# Shaping a minibinder against a KTSC domain-containing protein

The target, a KTSC domain-containing protein from Verrucomicrobiales: MNTKQIHQWRASAAINSDASELALQFTDGTQGVFKNLPPMRLAALVAVLESSQRAFVTLDGSNQPWISNAPNAPGE

The starting design, a 90-residue minibinder: SFNVYGPPSEPVDIEKLKEALEERIEELEEALERLDSGDRDVVIIIEGKVGKKEERKIKAVPVKEPQVKKVKRYLEKLLEAFKIILEALQ

Here is the predicted structure of the unmutated complex.
């Protein structure tokens, strides 16, 4: 499991497609991009990013990314 | 933790979240109104820093005529998505 802290973000609607993307800049200086985001998914991600003091991205063993407001893996 | 595909299960600051959603809804409603009136410089890029609400930037990007229908449809669905999330918090 690999977790990175998000510093900056950019949400853009794709002018040439039905999808949008979310670009992330991490505190370690690396970047990530989530492409082909349906509107509900983009809205949920933006809502988390705008409402959180800290935000993190984690890739689990299934290679499915998720965003949280905690530094640890999503082990409730 | 938040679920990317659904409503927030444990929002950290629900009042701040409601304010952000209301701002996005207002911006999208204005963008759609401008697009319907023939304006092609509509808001489609939002930038921000985590934890720094005052550092958000909104960029208007020209929409080319062949893409107007697709952009309008996407923005309408995005607006509906923000409204659904806001409604779930009330």
């Amino acid at each position: 499991m690999n977790t990175k802290q998000i510093h900056q973000w950019r949400a853009s609607a794709a002018i040439n497609s039905d999808a949008s993307e979310l670009a992330l800049q991490f505190t370690d200086g690396t970047q990530g991009v989530f492409k082909n985001l349906p509107p509900m998914r983009l809205a949920a991600l933006v809502a988390v990013l705008e409402s959180s003091q800290r935000a993190f991205v984690t890739l689990d063993g299934s290679n499915q990314p998720w965003i949280s407001n905690a530094p640890n893996a999503p082990g409730e | 933790s938040f679920n990317v595909y659904g409503p927030p299960s444990e929002p950290v600051d629900i009042e701040k979240l409601k304010e952000a959603l209301e701002e996005r809804i207002e911006e999208l409603e204005e963008a759609l109104e401008r697009l319907d009136s023939g304006d092609r410089d509509v808001v489609i890029i939002i930038e921000g820093k985590v934890g720094k609400k005052e550092e958000r930037k909104i960029k208007a990007v020209p929409v080319k005529e062949p893409q107007v229908k697709k952009v309008k449809r996407y923005l309408e669905k995005l607006l509906e998505a923000f409204k659904i999330i806001l409604e779930a918090l009330q």

The starting site had two main parts. The binder's second strand paired with a target strand along Trp9, Ala11 and Ala13, while the binder's helices lay against the target helix running from Pro39 to Ser51.

All structures and outcomes here were computed from models of the interface, not measured. Each round mutated the best binder so far, called the reference, and was compared with it.

## The paired strand and its surroundings

In round 1, Gly48 to Met and Val50 to Trp left a far weaker predicted binder. Gly48 had made a backbone hydrogen bond with target Trp9, and Val50 had nestled against target Ile6, Arg54 and Ala55. The variant could not be placed reliably, perhaps because the added bulk crowded the strand pairing.

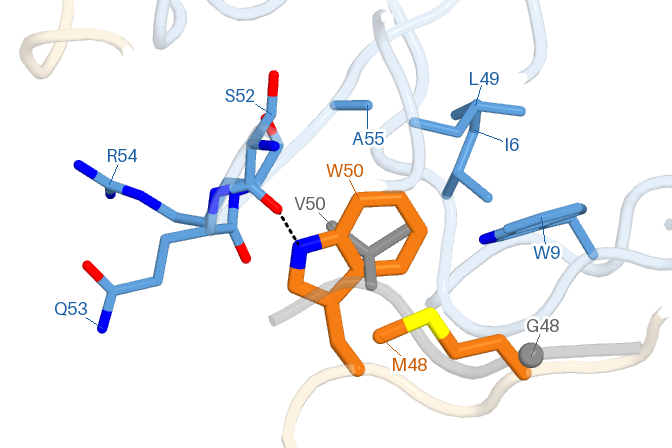
Val50 to Trp and Gly48 to Met near target Ile6, Trp9 and Ala55, with old side chains gray, new ones orange and target residues blue. Only one of the repeated predictions is pictured each time, with dashes for its possible hydrogen bonds; only those that persist from model to model count as bonds in the text.

The model said that round 2, Val4 to Pro with Ile44 to Leu, strengthened the interface. Pro4 gave up valine's contact with target Leu45, and Leu44 kept the backbone bond to target Ala13 but stopped packing against it. These losses did not explain the gain. Both mutations entered the reference.

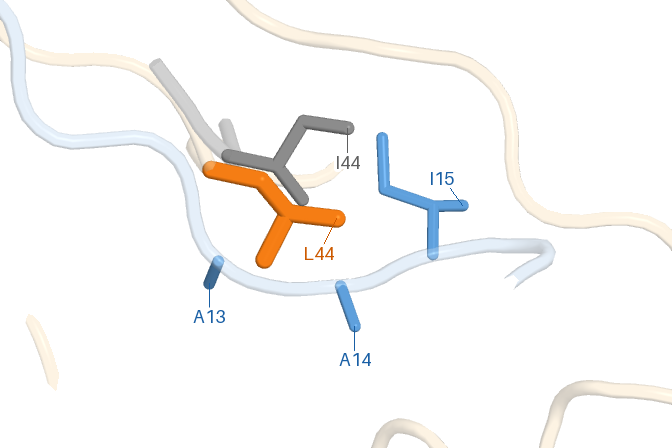
Ile44 to Leu beside target Ala13, Ala14 and Ile15.

After Leu44 to Ile and Tyr74 to Phe in round 3, the binder was expected to bind more loosely. Ile44 packed against target Ala13 and Ile15. Phe74, on the second helix, touched more of the target but lacked the hydroxyl that had bonded to target Ser20. Either that loss or the reversal at position 44 could have been responsible.

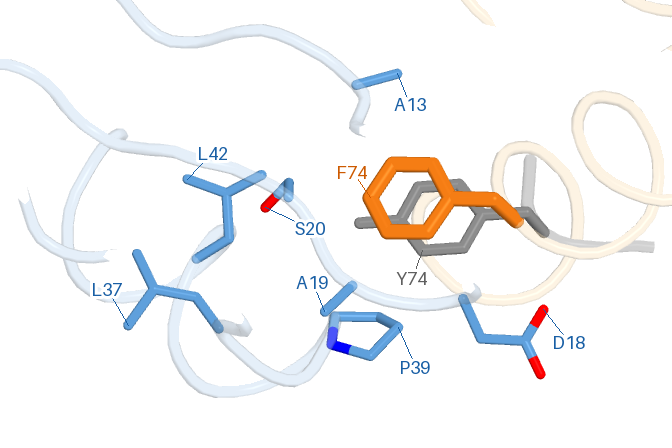
Tyr74 to Phe among target Ala13, Ser20, Pro39 and Leu42.

Predicted binding after round 4, Glu10 to Leu with Gly48 to Tyr: sharply reduced. Loop residue Glu10 had formed a salt bridge with target Arg54, which leucine could not do, and no dependable complex emerged. As in round 1, a large side chain had replaced Gly48, suggesting little room there.

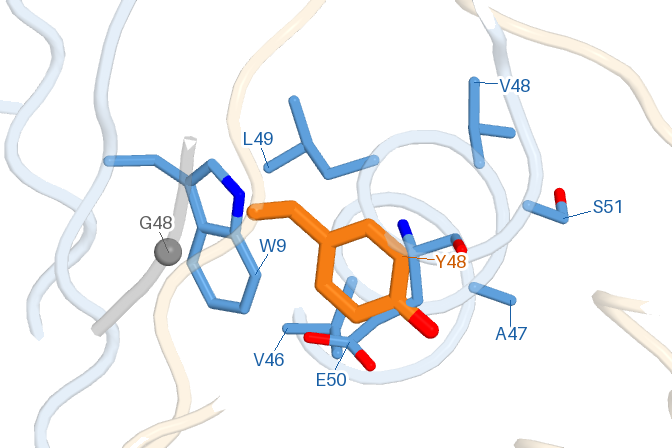
Gly48 to Tyr, overlaid on the earlier design's pose, near target Trp9, Val46 and Leu49.

Round 5's Glu10 to Gln and Leu44 to Glu left a predicted binder about as good as the reference, which stayed in place. Gln10 lost the salt bridge and only brushed target Asn69, while Glu44 grazed the target strand around Ala13. Apparently the bridge was dispensable, which cast more suspicion on Tyr48 in round 4.

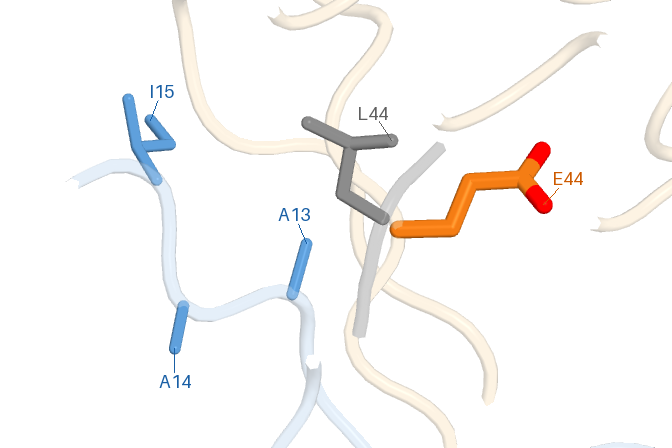
Leu44 to Glu beside target Ala13, Ala14 and Ile15.

The model said that Ala20 to Ser and Lys49 to Arg, in round 6, left the interface about as strong. Ser20, on the binder's first helix, added a hydrogen bond to target Glu50. Arg49 kept the positive charge and reached target His7 as well as Gln8. The extra contacts brought no clear benefit, and neither mutation was kept.

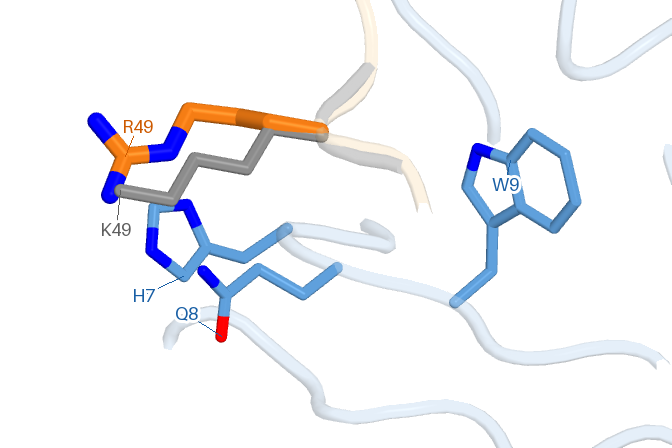
Lys49 to Arg beside target His7, Gln8 and Trp9.

## The helical face and the neighboring strand

After Leu17 to Ile and Ala81 to Ile in round 7, the binder was expected to bind far more loosely. Leu17 had rested on target Ala47 and Ser51, and Ala81 on target Met40. The model found no convincing placement. Isoleucine branches close to the backbone, which may have fitted poorly between closely packed helices at either position.

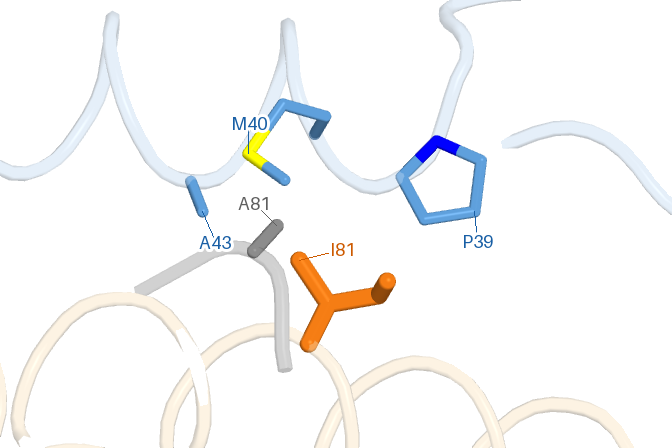
Ala81 to Ile near target Pro39, Met40 and Ala43.

Predicted binding after round 8, Glu47 to Gln with Gly51 to Leu: greatly reduced. Glu47 had formed a salt bridge with target Arg10, and Gly51, in the loop after the strand, had made a backbone bond with target Ser52. The variant's position was uncertain. Glycine allows backbone angles that leucine resists, so the loop may have been strained.

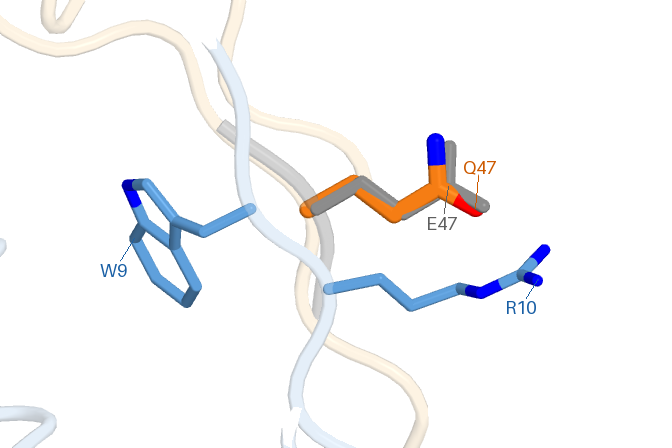
Glu47 to Gln beside target Trp9 and Arg10.

In round 9, Lys16 to Ser and Glu47 to Gln left an about equally good predicted binder, and the reference stood. Ser16 lost lysine's faint touch on target Ser51. Gln47 still lay against target Arg10, without the salt bridge. Since this glutamine was tolerated, Leu51 became the likelier culprit in round 8.

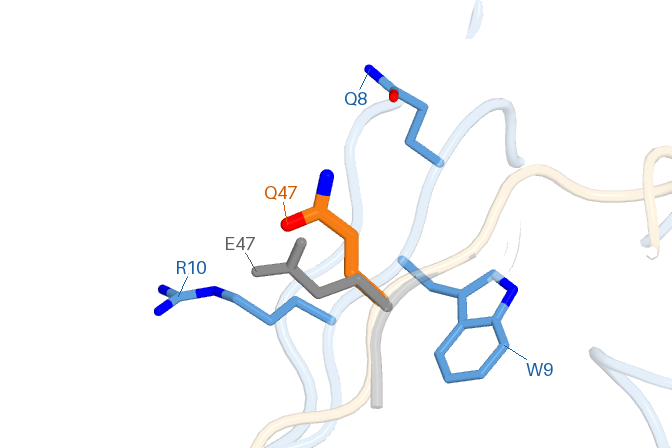
Glu47 to Gln beside target Gln8, Trp9 and Arg10.

The model said that round 10, Leu17 to Phe with Arg56 to Ala, weakened the interface. Phe17 kept leucine's contacts and added target Val48, but loop residue Ala56 lost arginine's salt bridge to target Glu50. The missing charge pair was a plausible cause, though an awkward fit of the ring was also possible.

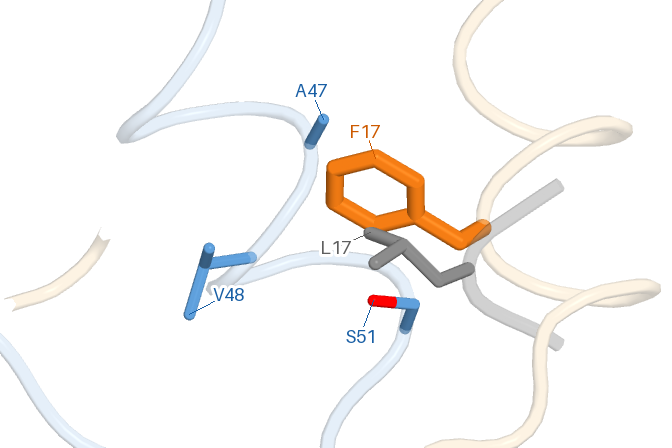
Leu17 to Phe against target Ala47, Val48 and Ser51.

After Gly51 to Gln and Leu78 to Met in round 11, the binder was expected to bind much more loosely. Gly51's bond to target Ser52 and Leu78's packing on target Pro39 and Ala43 gave way to an unresolved complex. Methionine is usually a mild substitute for leucine, so losing the glycine again looked suspect, although neither change was tested alone.

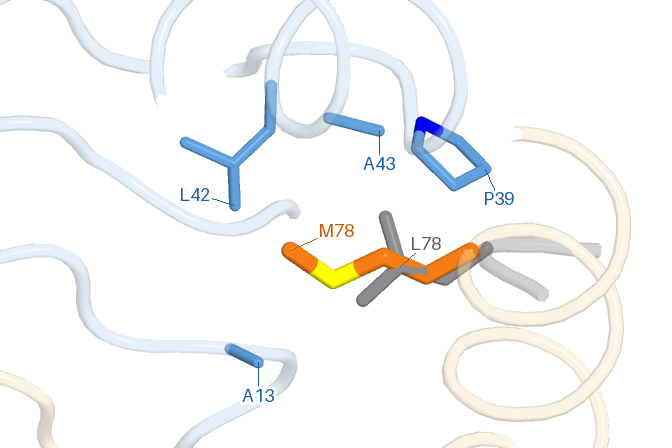
Leu78 to Met near target Pro39, Leu42 and Ala43.

Predicted binding after round 12, Ala20 to Gly with Ile85 to Met: essentially unchanged. Gly20 only skimmed target Glu50, where alanine had packed. Met85, late in the second helix, held on to target Ala43 and Ala44 but lost Met40. Both positions seemed somewhat forgiving, and the reference was retained.

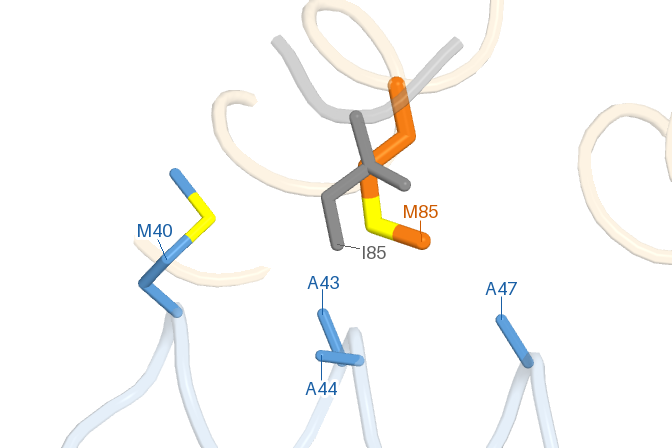
Ile85 to Met beside target Met40, Ala43 and Ala44.

Round 13's Arg24 to Met and Leu78 to Ala left a much weaker predicted binder. Arg24, on the first helix, had formed a salt bridge with target Glu50, and Leu78 had covered target Pro39 and Ala43. No trustworthy arrangement was found, plausibly because a charge pair and hydrophobic cover were removed together.

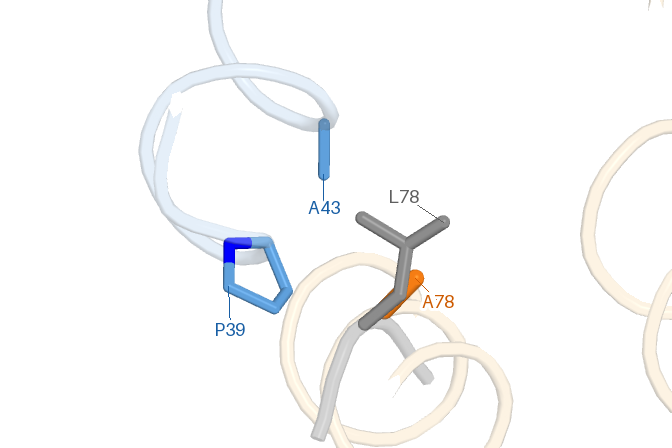
Leu78 to Ala near target Pro39 and Ala43.

The model said that Leu78 to Phe and Phe82 to Leu, in round 14, weakened the interface. Phe78 added contact with target Leu42, Leu82 kept target Ala43 but lost Val46, and the binder shifted. The swap preserved overall composition, so the placement of the ring appeared to matter.

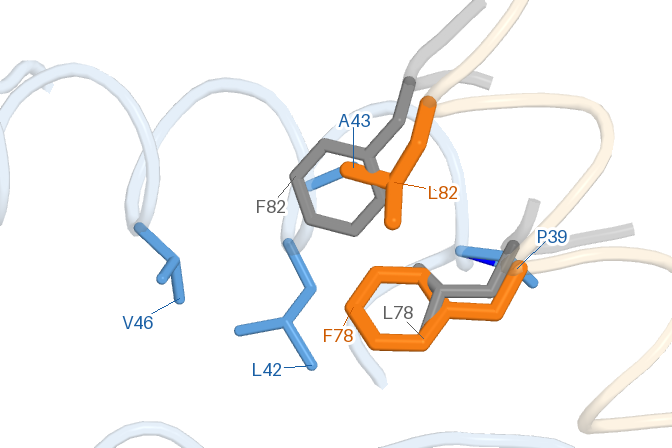
Leu78 to Phe and Phe82 to Leu against target Pro39, Leu42, Ala43 and Val46.

After Val50 to Pro and Tyr74 to Phe in round 15, the binder was expected to bind about as before. Pro50 lost the backbone bond to target His7 but kept valine's packing and added target Trp9. Phe74 again lost the bond to target Ser20 while gaining contacts, including target Leu42. The hydroxyl therefore seemed inessential, unless Pro50 compensated. Neither mutation was carried forward.

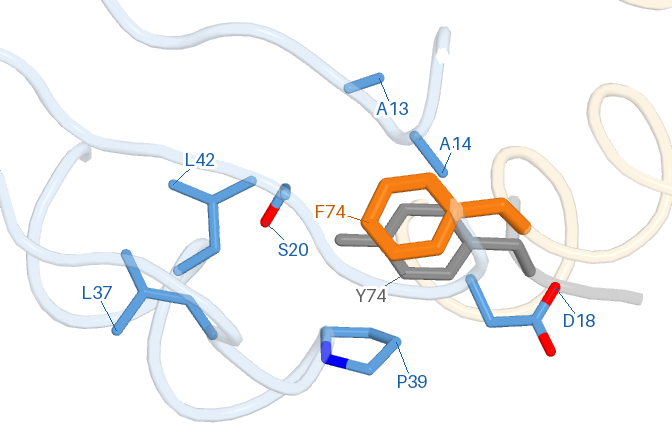
Tyr74 to Phe among target Ala13, Ala14, Ser20 and Leu42.

## The binder's N-terminal segment

Predicted binding after round 16, Pro7 to Ile with Pro8 to Leu: greatly improved. Neither proline had touched the target consistently. Ile7, in the binder's first strand, packed against target Trp66 and Ser68 and made a backbone bond with target Ile67, while Leu8 reached target Val48. Binder Asn3 also gained contacts with target Leu37, Arg41 and Gln64.

Proline lacks a backbone NH and restricts the chain's shape, so replacing the pair probably freed this segment to pair with another target strand. The two mutations shared the credit and joined the reference.

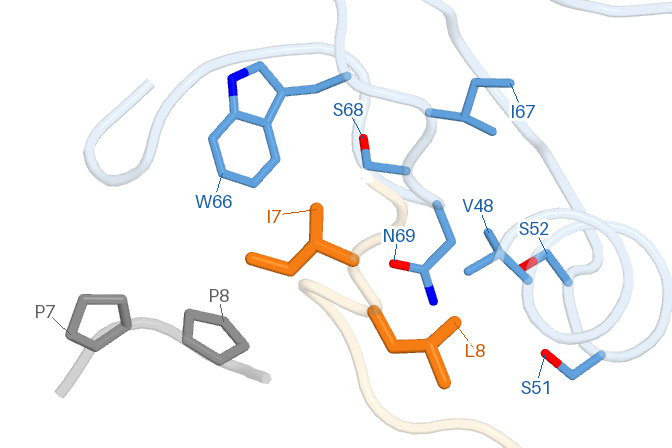
Pro7 to Ile and Pro8 to Leu near target Val48, Trp66, Ile67 and Ser68, with the old binder overlaid on the new pose.

In round 17, Pro4 to Val and Val50 to Ile left a comparable predicted binder, so the reference held. Pro4 had by now settled against target Phe34, Leu45, Pro65 and Ile67, and valine kept most of this, trading Leu45 for Trp66. Ile50 added target Trp9 and Leu49, while binder Asn3 lost its hold on target Leu37 and Arg41. Modest hydrophobic substitutions seemed acceptable at both positions.

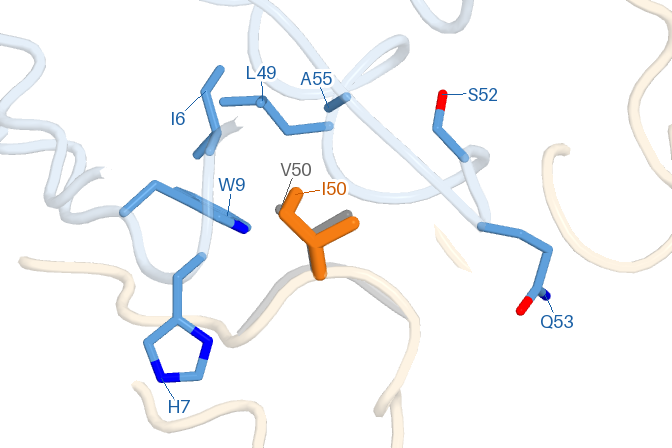
Val50 to Ile among target Ile6, Trp9, Leu49 and Ala55.

The model said that round 18, Leu8 to Ile with Leu78 to Lys, severely weakened the interface. Ile8 left target Val48 and merely brushed target Ile67 and Asn69. Lys78 made only glancing contact with target Pro39 and Leu42, where leucine had packed. A charge on that nonpolar patch was probably costly, and the loosened N-terminal segment may have contributed.

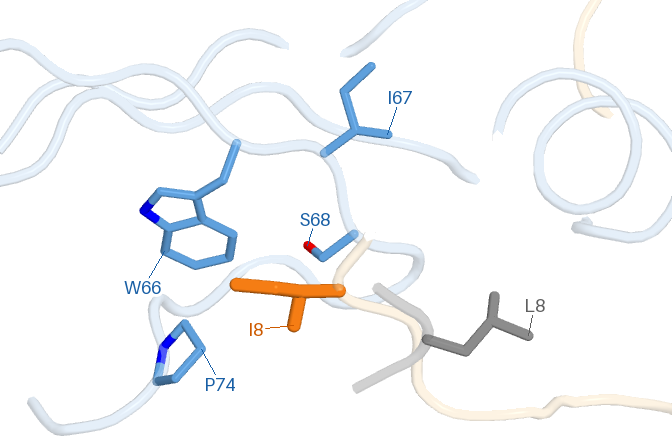
Leu8 to Ile near target Trp66, Ile67 and Ser68, with the old binder overlaid on the new pose.

After Ser9 to Asp and Lys49 to Gly in round 19, the binder was expected to bind far more loosely. Asp9 kept the loop's backbone bond to target Asn69 and added target Ala70. Gly49 lost lysine's packing on target Gln8, and binder Asn3 lost its contacts with target Leu37, Arg41 and Gln64. Glycine may have destabilized the strand, but the contacts did not fully explain so large a drop.

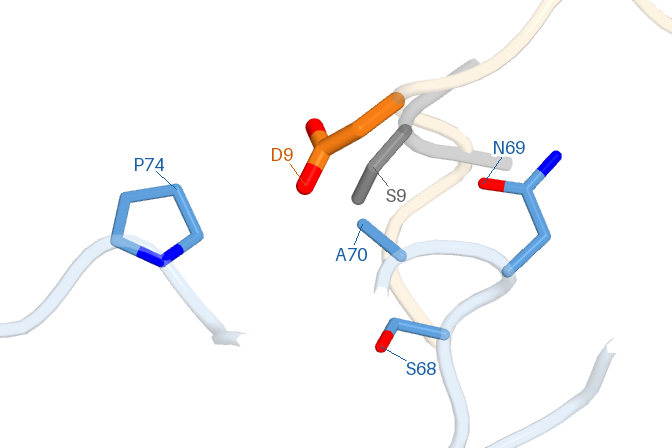
Ser9 to Asp near target Ser68, Asn69 and Ala70.

## What the target wanted

The best design came from round 16 and carried Val4 to Pro, Pro7 to Ile, Pro8 to Leu and Ile44 to Leu. Its interface was confidently modelled, and its predicted binding was far better than the starting design's.

Its sequence: SFNPYGILSEPVDIEKLKEALEERIEELEEALERLDSGDRDVVLIIEGKVGKKEERKIKAVPVKEPQVKKVKRYLEKLLEAFKIILEALQ

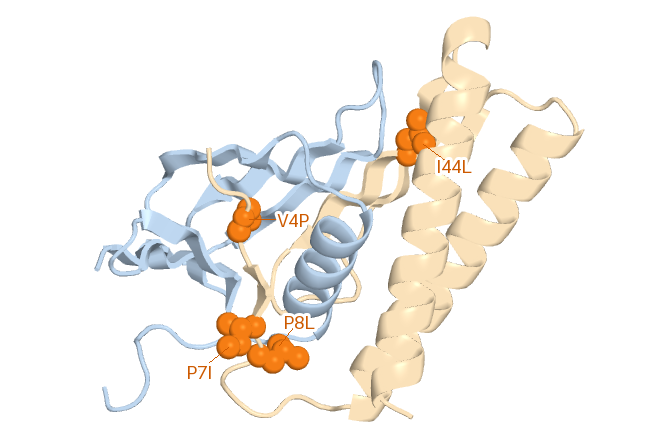
The final complex, with the target pale blue, the binder pale orange and side chains that differ from the start as orange spheres.

Because mutations came in pairs, preferences at single positions remained inferences. The predictions favored a binder that paired with two target strands. Binder Tyr5 and Ile7 made backbone bonds along target Pro65 to Ile67, flanked by hydrophobic residues at binder position 4 and Leu8. Binder residues 44 to 50 followed the other strand, with glycine favored at 48 and 51, a side chain retained at 49, and valine, isoleucine or proline at 50.

Against the target helix, the predictions favored binder Leu17, an aromatic ring at 74, Leu78, a small Ala81 and Phe82, with Arg24 and Arg56 facing target Glu50. The binder's salt bridges from Glu10 and Glu47 appeared optional. Changes to avoid were the proline pair at 7 and 8, bulk in place of glycine at 48 or 51, and replacing Leu78, since methionine, alanine, phenylalanine and lysine there all appeared only in weaker predicted binders.